Mutational analysis of a minibinder designed against a YecR family lipoprotein

The target is a YecR family lipoprotein from Enterobacter hormaechei, or possibly one domain of it. Its site consists of strand segments and neighboring loops, and the binder is a 73-residue protein with a short strand and three helices. Nothing here is measured: all structures and all effects on binding are model predictions.

Target sequence: MKKFLMISVTLTVLSGCATPPPLGTIQASKADGVVTVGYLLDGSQPSYFKGDFKEAEAKATKICKSWGYKSASSIDGDLVRTDCRDASMFAGCLIGQQSRIYQCEN

Starting binder sequence: PHHYNPSRELMVRMRREAERFFAAAVAEDPGLAGDAADFLAGLDPDNLEAFNERFSFMEEHHDEFMERRERLQ

This is the structural model for those sequences.
């Protein structure tokens, strides 16, 4: 792949073209003690969209505490799961979700 | 780090998309044939880890791949 990778400096000043959707709760199961936090991908996002997950643990923790648990921990560390129902090699995941899964803990 | 979970059918479509691109790239520059074949071998619907490595590589170098794709059209 090194031969394909000629460095091309393309000025891309499209920041601010779209406001990324906020981090949300995709699924919450009190019975399982699991909170899935992330972004729904609906095709409106730019190519290779990567959502910000800085607030994810805090959001999951708040929900876990509302159920009587003490805290939340990610089951895969910093890993973001990107489940794609539609994608392109040249645009990334188009339809689906990006998420982290949190386990509530005592 | 992201872990991509496309369906098997989607992975097949994505591999075909890449095959068309690399066929045109190799036609323009035959010296790329080995690298193209190695890349495409990893777009295996039965090897999600290898598929993720290739998809992440395309993502990381997106602008370069898009520039070449536009020239080859």
């Amino acid at each position: 792949m090194k031969k394909f990778l000629m460095i091309s400096v393309t000025l891309t000043v499209l920041s601010g073209c779209a406001t990324p959707p906020p981090l949300g709760t995709i699924q919450a199961s009190k019975a399982d003690g699991v909170v899935t936090v992330g972004y729904l991908l609906d095709g409106s996002q730019p190519s290779y969209f990567k959502g910000d997950f800085k607030e994810a643990e805090a959001k999951a923790t708040k929900i876990c505490k509302s159920w009587g648990y003490k805290s939340a921990s990610s089951i895969d560390g910093d890993l973001v799961r990107t489940d794609c129902r539609d994608a392109s090699m040249f645009a990334g995941c188009l339809i689906g979700q990006q998420s982290r899964i949190y386990q509530c803990e005592n | 780090p992201h872990h991509y979970n496309p369906s098997r059918e989607l992975m097949v479509r994505m591999r075909r998309e890449a095959e068309r691109f690399f066929a045109a790239a190799v036609a323009e520059d035959p010296g790329l044939a080995g690298d193209a074949a190695d890349f495409l071998a990893g777009l295996d619907p039965d090897n999600l880890e290898a598929f993720n490595e290739r998809f992440s590589f395309m993502e990381e170098h997106h602008d370069e791949f898009m520039e070449r794709r536009e020239r080859l059209q």

The binder's strand initially pairs with the target backbone at Val80, Thr82 and Cys84. Helix 1 lies along target residues 84 to 90, helix 3 reaches target Tyr48, Lys50 and Phe90, and all three helices touch the target's N-terminal segment. Each mutant is built on and compared with the baseline, the best design so far. Below, residues belong to the binder unless marked as the target's.

The p.Arg68Met mutant scores level with the baseline and is not kept. In helix 3, Arg68 only grazes target Lys3 and Phe4, and methionine finds no lasting partner, so this charge appears to contribute little.

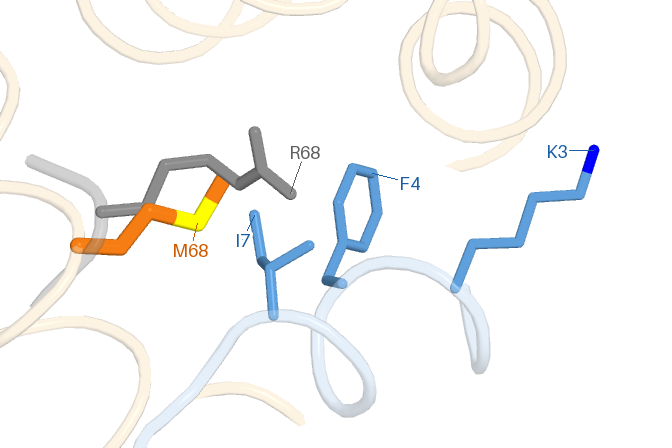
Close-up of p.Arg68Met with target Lys3, Phe4 and Ile7; in all close-ups the old side chain is gray, the new one orange and the target blue. Here and below, any dashes link polar atoms that lie close in one sampled model; the text follows the consensus of the predictions, so the two can differ.

With p.His2Gln, the design scores about the same, and the baseline stands. Glutamine preserves this strand position's hydrogen bond to target Thr82 and its packing on Val80, but leaves target Lys50. That last contact seems dispensable.

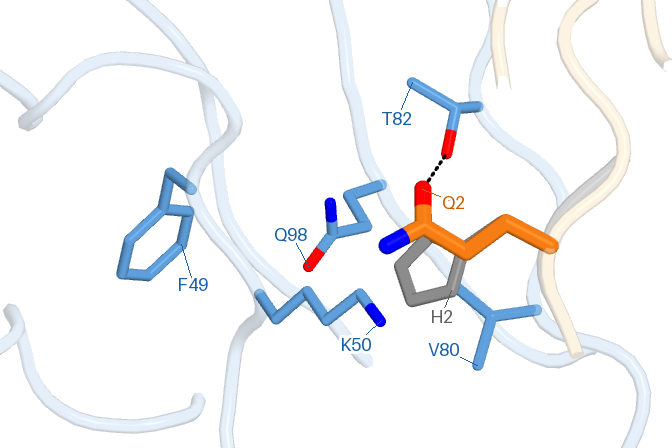
Close-up of p.His2Gln with target Phe49, Lys50, Val80, Thr82 and Gln98.

Next, p.Leu10Met scores below the baseline and is dropped. Both side chains pack from helix 1 against target Cys84, Asp86 and Ala87, so the local contacts do not explain the decline. Elsewhere, hydrogen bonds from His2, Gly31 and His62 disappear, perhaps because the longer, unbranched methionine seats the binder differently.

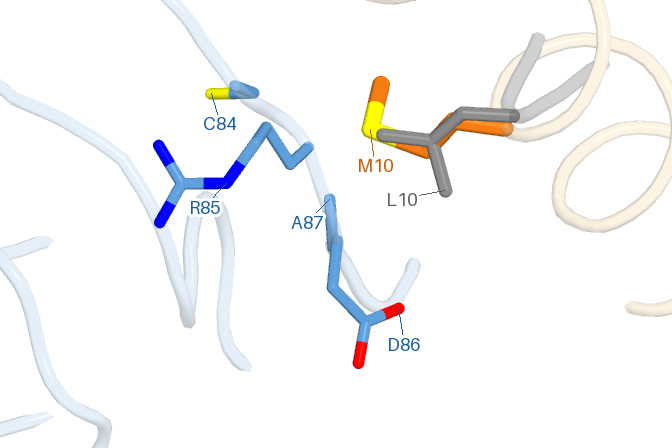
Close-up of p.Leu10Met with target Cys84, Arg85, Asp86 and Ala87.

The double mutant p.Glu17Ala + p.Glu59Asp scores below the baseline and is set aside. Glu17 in helix 1 hydrogen-bonds to target Ser88 and the Met89 backbone and packs on target Phe90; alanine does none of this. In helix 3, Asp59 retains the packing on target Tyr48 and the salt bridge to Lys50. Position 17 is the likelier cause, although the two mutations are not separated.

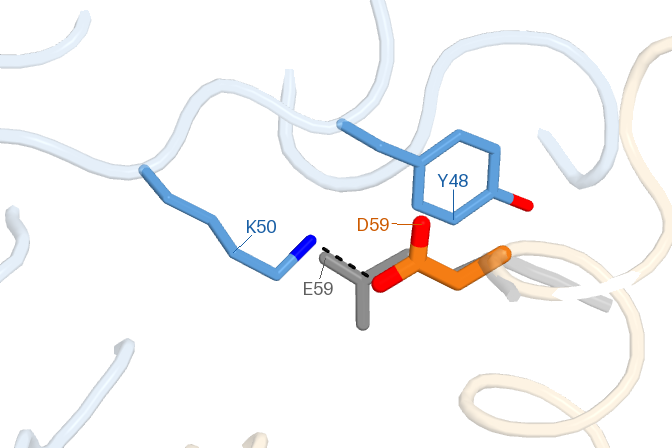
Close-up of p.Glu59Asp with target Tyr48 and Lys50.

Combining p.Leu10Phe + p.Phe39Tyr gives a design that scores far below the baseline, which is retained. Phe10 keeps target Asp86 and Ala87 but loses Cys84. Tyr39 in helix 2 gives up the phenylalanine's packing on target Met1 and Met89, and Leu43 and Phe55 also leave that Met89. Either a bulky ring at position 10 or a hydroxyl added to a nonpolar contact could be responsible.

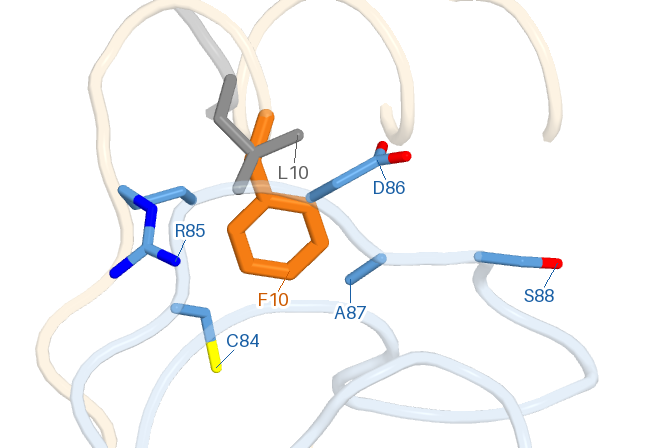
Close-up of p.Leu10Phe with target Cys84, Arg85, Asp86, Ala87 and Ser88.

On its own, p.Glu17Asn scores far below the baseline and is discarded. The model cannot place this mutant reliably, so its contacts are unknown. Like alanine, asparagine is shorter than glutamate and uncharged, and it plausibly cannot reproduce the hydrogen bonds to target Ser88 and Met89. Why it fares worse than the alanine-containing mutant is unclear.

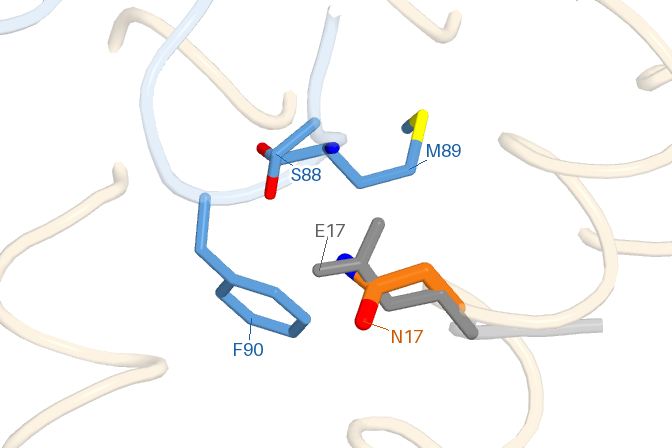
Close-up of p.Glu17Asn, laid onto the earlier design's pose, with target Ser88, Met89 and Phe90.

The helix 3 pair p.Arg54Tyr + p.His61Tyr scores on a par with the baseline and is not adopted. Where Arg54 only brushes target Met89, tyrosine packs on it and hydrogen-bonds to its backbone. Tyr61, however, loses the histidine's contact with target Leu5, and Met14 leaves target Met89. Gains and losses may cancel.

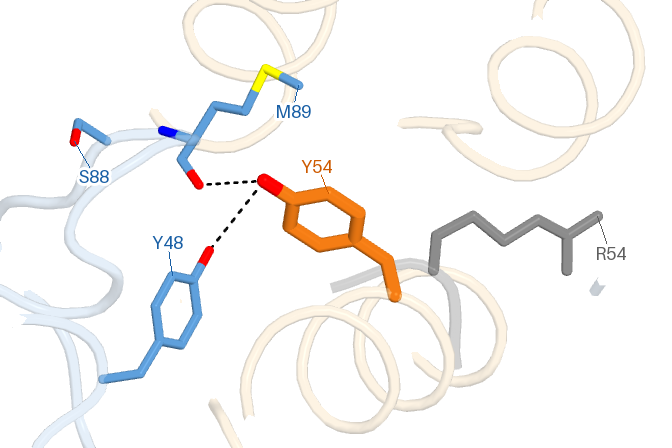
Close-up of p.Arg54Tyr with target Tyr48, Ser88 and Met89.

The p.Ala18Met mutant scores above the baseline and replaces it. From helix 1, alanine scarcely reaches target Met89, whereas methionine packs on both that residue and target Phe90. A long, flexible, nonpolar side chain probably fills spare room beside this hydrophobic loop. Tyr4 also gains target Cys93, while Phe55 loses target Met89.

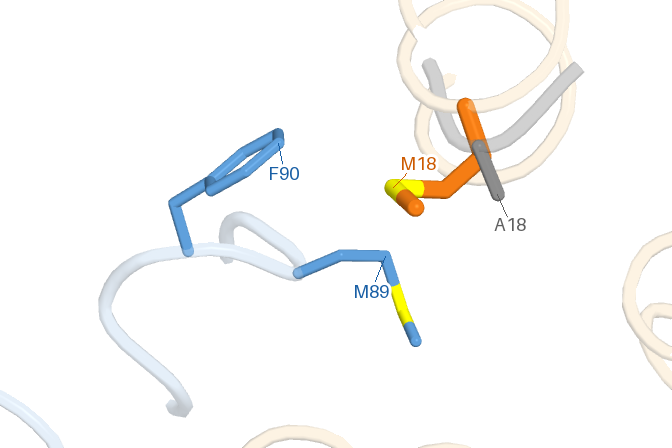
Close-up of p.Ala18Met with target Met89 and Phe90.

On this Met18 background, p.Tyr4Gln scores far below the baseline and is rejected. Tyrosine packs on target Thr82 and Cys93, which glutamine only skims. Neighboring Asn5 also loses its backbone hydrogen bond to target Thr82 and its contacts with target Asp83. The ring may therefore help hold the paired strands together.

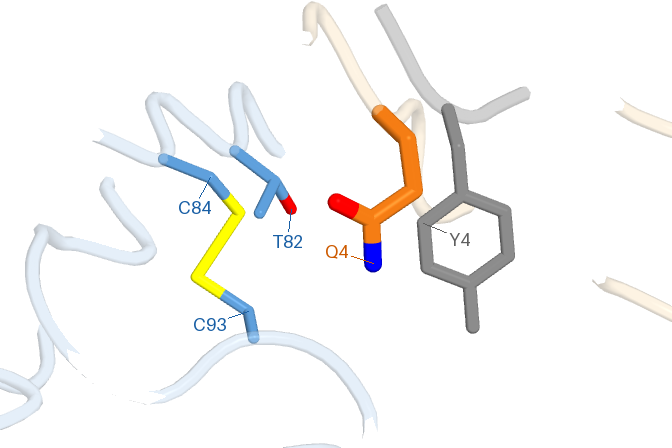
Close-up of p.Tyr4Gln with target Thr82, Cys84 and Cys93, the old binder laid onto the new pose.

Repeated with Met18 present, p.His2Gln scores level with the baseline and is not kept. Glutamine forfeits packing on target Lys50 and Gln98 but preserves the Val80 contact and the Thr82 hydrogen bond. A neutral polar side chain appears sufficient here.

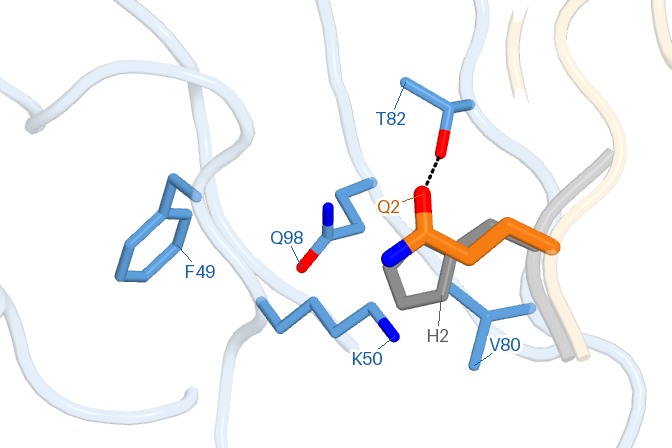
Close-up of p.His2Gln with target Phe49, Lys50, Val80, Thr82 and Gln98, the old binder laid onto the new pose.

Introducing p.Leu10Trp yields a mutant that scores far below the baseline, so leucine stays. Tryptophan keeps all of leucine's partners, adds target Arg85 and hydrogen-bonds to the target Cys84 backbone. Yet Tyr4 loses target Cys93, and Glu17 stops packing on target Ser88. The large ring may disturb the surrounding fit, showing that extra contacts need not improve a design.

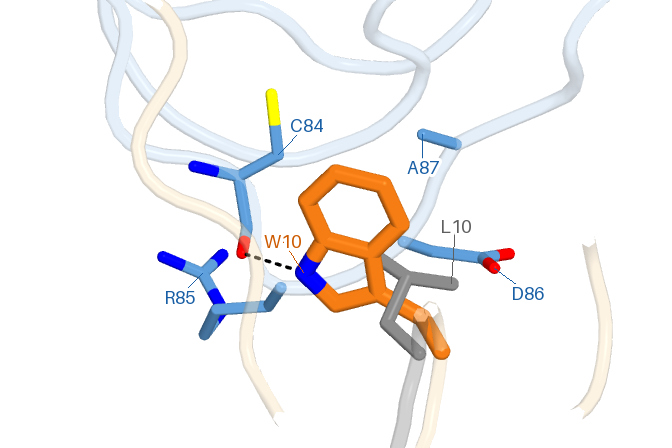
Close-up of p.Leu10Trp with target Cys84, Arg85, Asp86 and Ala87.

Together, p.Phe21Leu + p.Glu59Ser score far below the baseline, and neither is carried forward. Leu21 in helix 1 still packs on target Phe90. Ser59 still touches target Tyr48, with a hydrogen bond to Lys50 replacing the salt bridge. Elsewhere, hydrogen bonds from Asn5 to target Cys84 and from Glu17 to target Ser88 vanish. Both new side chains are smaller and may support the interface less well, but their effects cannot be separated.

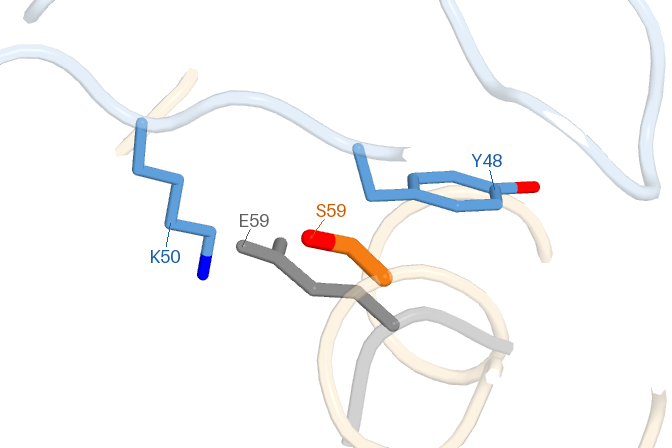
Close-up of p.Glu59Ser with target Tyr48 and Lys50, the old binder laid onto the new pose.

The p.Pro6Phe + p.Glu59Tyr mutant scores far above the baseline and takes its place. In the loop after the strand, proline hardly meets target Cys84, whereas phenylalanine packs on both Cys84 and Ala87. Tyr59 exchanges the salt bridge for packing on target Lys50 and keeps target Tyr48. Glu17 and Phe55 also gain packing on target Met89. Aromatic rings plausibly cover these surfaces better, including the lysine's hydrocarbon stem. Neither mutation can be credited alone, but the salt bridge is evidently not required in this combination.

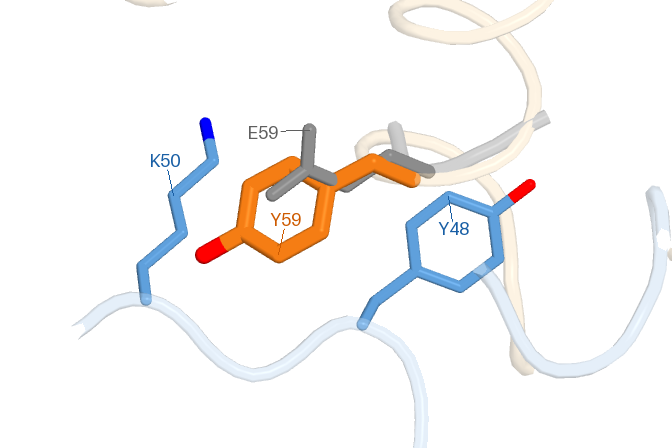
Close-up of p.Glu59Tyr with target Tyr48 and Lys50.

Against this baseline, p.His2Arg + p.Leu10Phe scores far below and is dropped. Arg2 hydrogen-bonds to target Gln98 and the Gly51 backbone, but brings a positive charge close to target Lys50. Phe10 packs on target Arg85 and Asp86, abandoning Cys84 and Ala87. Charge repulsion, poor fit at position 10, or both could account for the result.

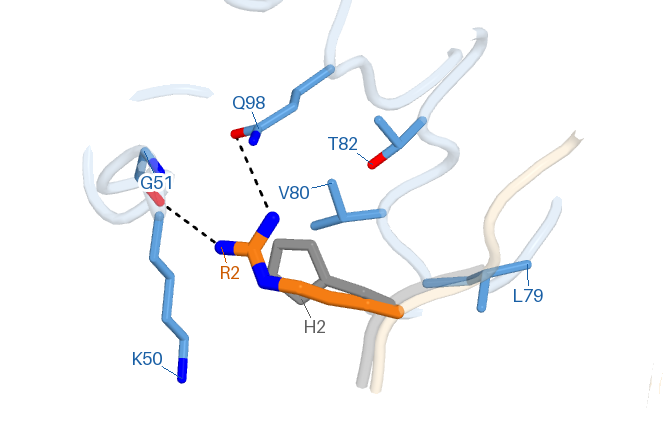
Close-up of p.His2Arg with target Lys50, Gly51, Leu79, Val80, Thr82 and Gln98.

With p.Leu10Tyr + p.Phe51Ile, the design scores far below the baseline, which remains in place. No reliable bound arrangement emerges, so new contacts cannot be read. Phe51 in helix 3 has only a glancing contact with target Met89, though it might support the binder's fold. The outcome fits the other aromatic replacements of Leu10 without isolating that position.

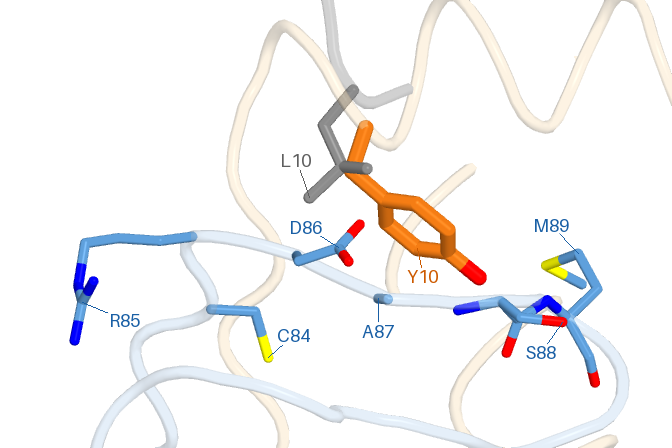
Close-up of p.Leu10Tyr, laid onto the earlier design's pose, with target Cys84, Arg85, Asp86, Ala87, Ser88 and Met89.

In helix 3, p.Phe55Tyr + p.Arg69Met scores far below the baseline and is not retained. Tyr55 keeps the packing on target Tyr48, Met89 and Gly92 and adds a hydrogen bond to the target Cys93 backbone. Met69 packs on target Phe90 as arginine does. Only Phe65 loses its contact with that Phe90, so the contacts offer little explanation for so large a decline.

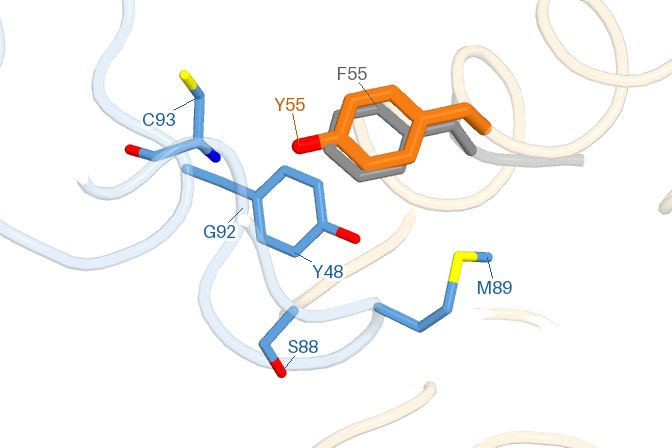
Close-up of p.Phe55Tyr with target Tyr48, Ser88, Met89, Gly92 and Cys93.

The best design overall carries p.Pro6Phe + p.Ala18Met + p.Glu59Tyr and scores far above the starting binder. Its interface is predicted with confidence and no longer includes the target's N-terminal segment.

Final binder sequence: PHHYNFSRELMVRMRREMERFFAAAVAEDPGLAGDAADFLAGLDPDNLEAFNERFSFMYEHHDEFMERRERLQ

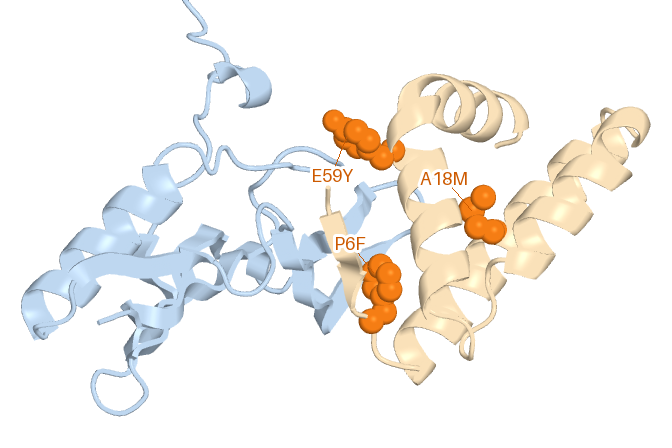
The whole final complex, with the target pale blue, the binder pale orange and the side chains that differ from the start as orange spheres.

The predictions favor a binder strand paired with target Val80, Thr82 and Cys84, with tyrosine at position 4 and histidine or glutamine at position 2. In helix 1, they favor leucine at position 10, glutamate at 17 for hydrogen bonds to target Ser88 and Met89, and methionine at 18. The last joins Met14, Phe21, Phe39, Phe55, Met58 and others in a nonpolar shell around target Met89 and Phe90. Phenylalanine at 6, against target Cys84 and Ala87, and tyrosine at 59, against target Tyr48 and Lys50, are favored as a pair.

The predictions argue against methionine or aromatic rings at position 10, shorter side chains at 17 and glutamine at 4. Less certainly, since these changes occur only in double mutants, they discourage a positive charge beside target Lys50, smaller residues at 21 and 59, added hydroxyls at 39 and 55, and methionine at 69.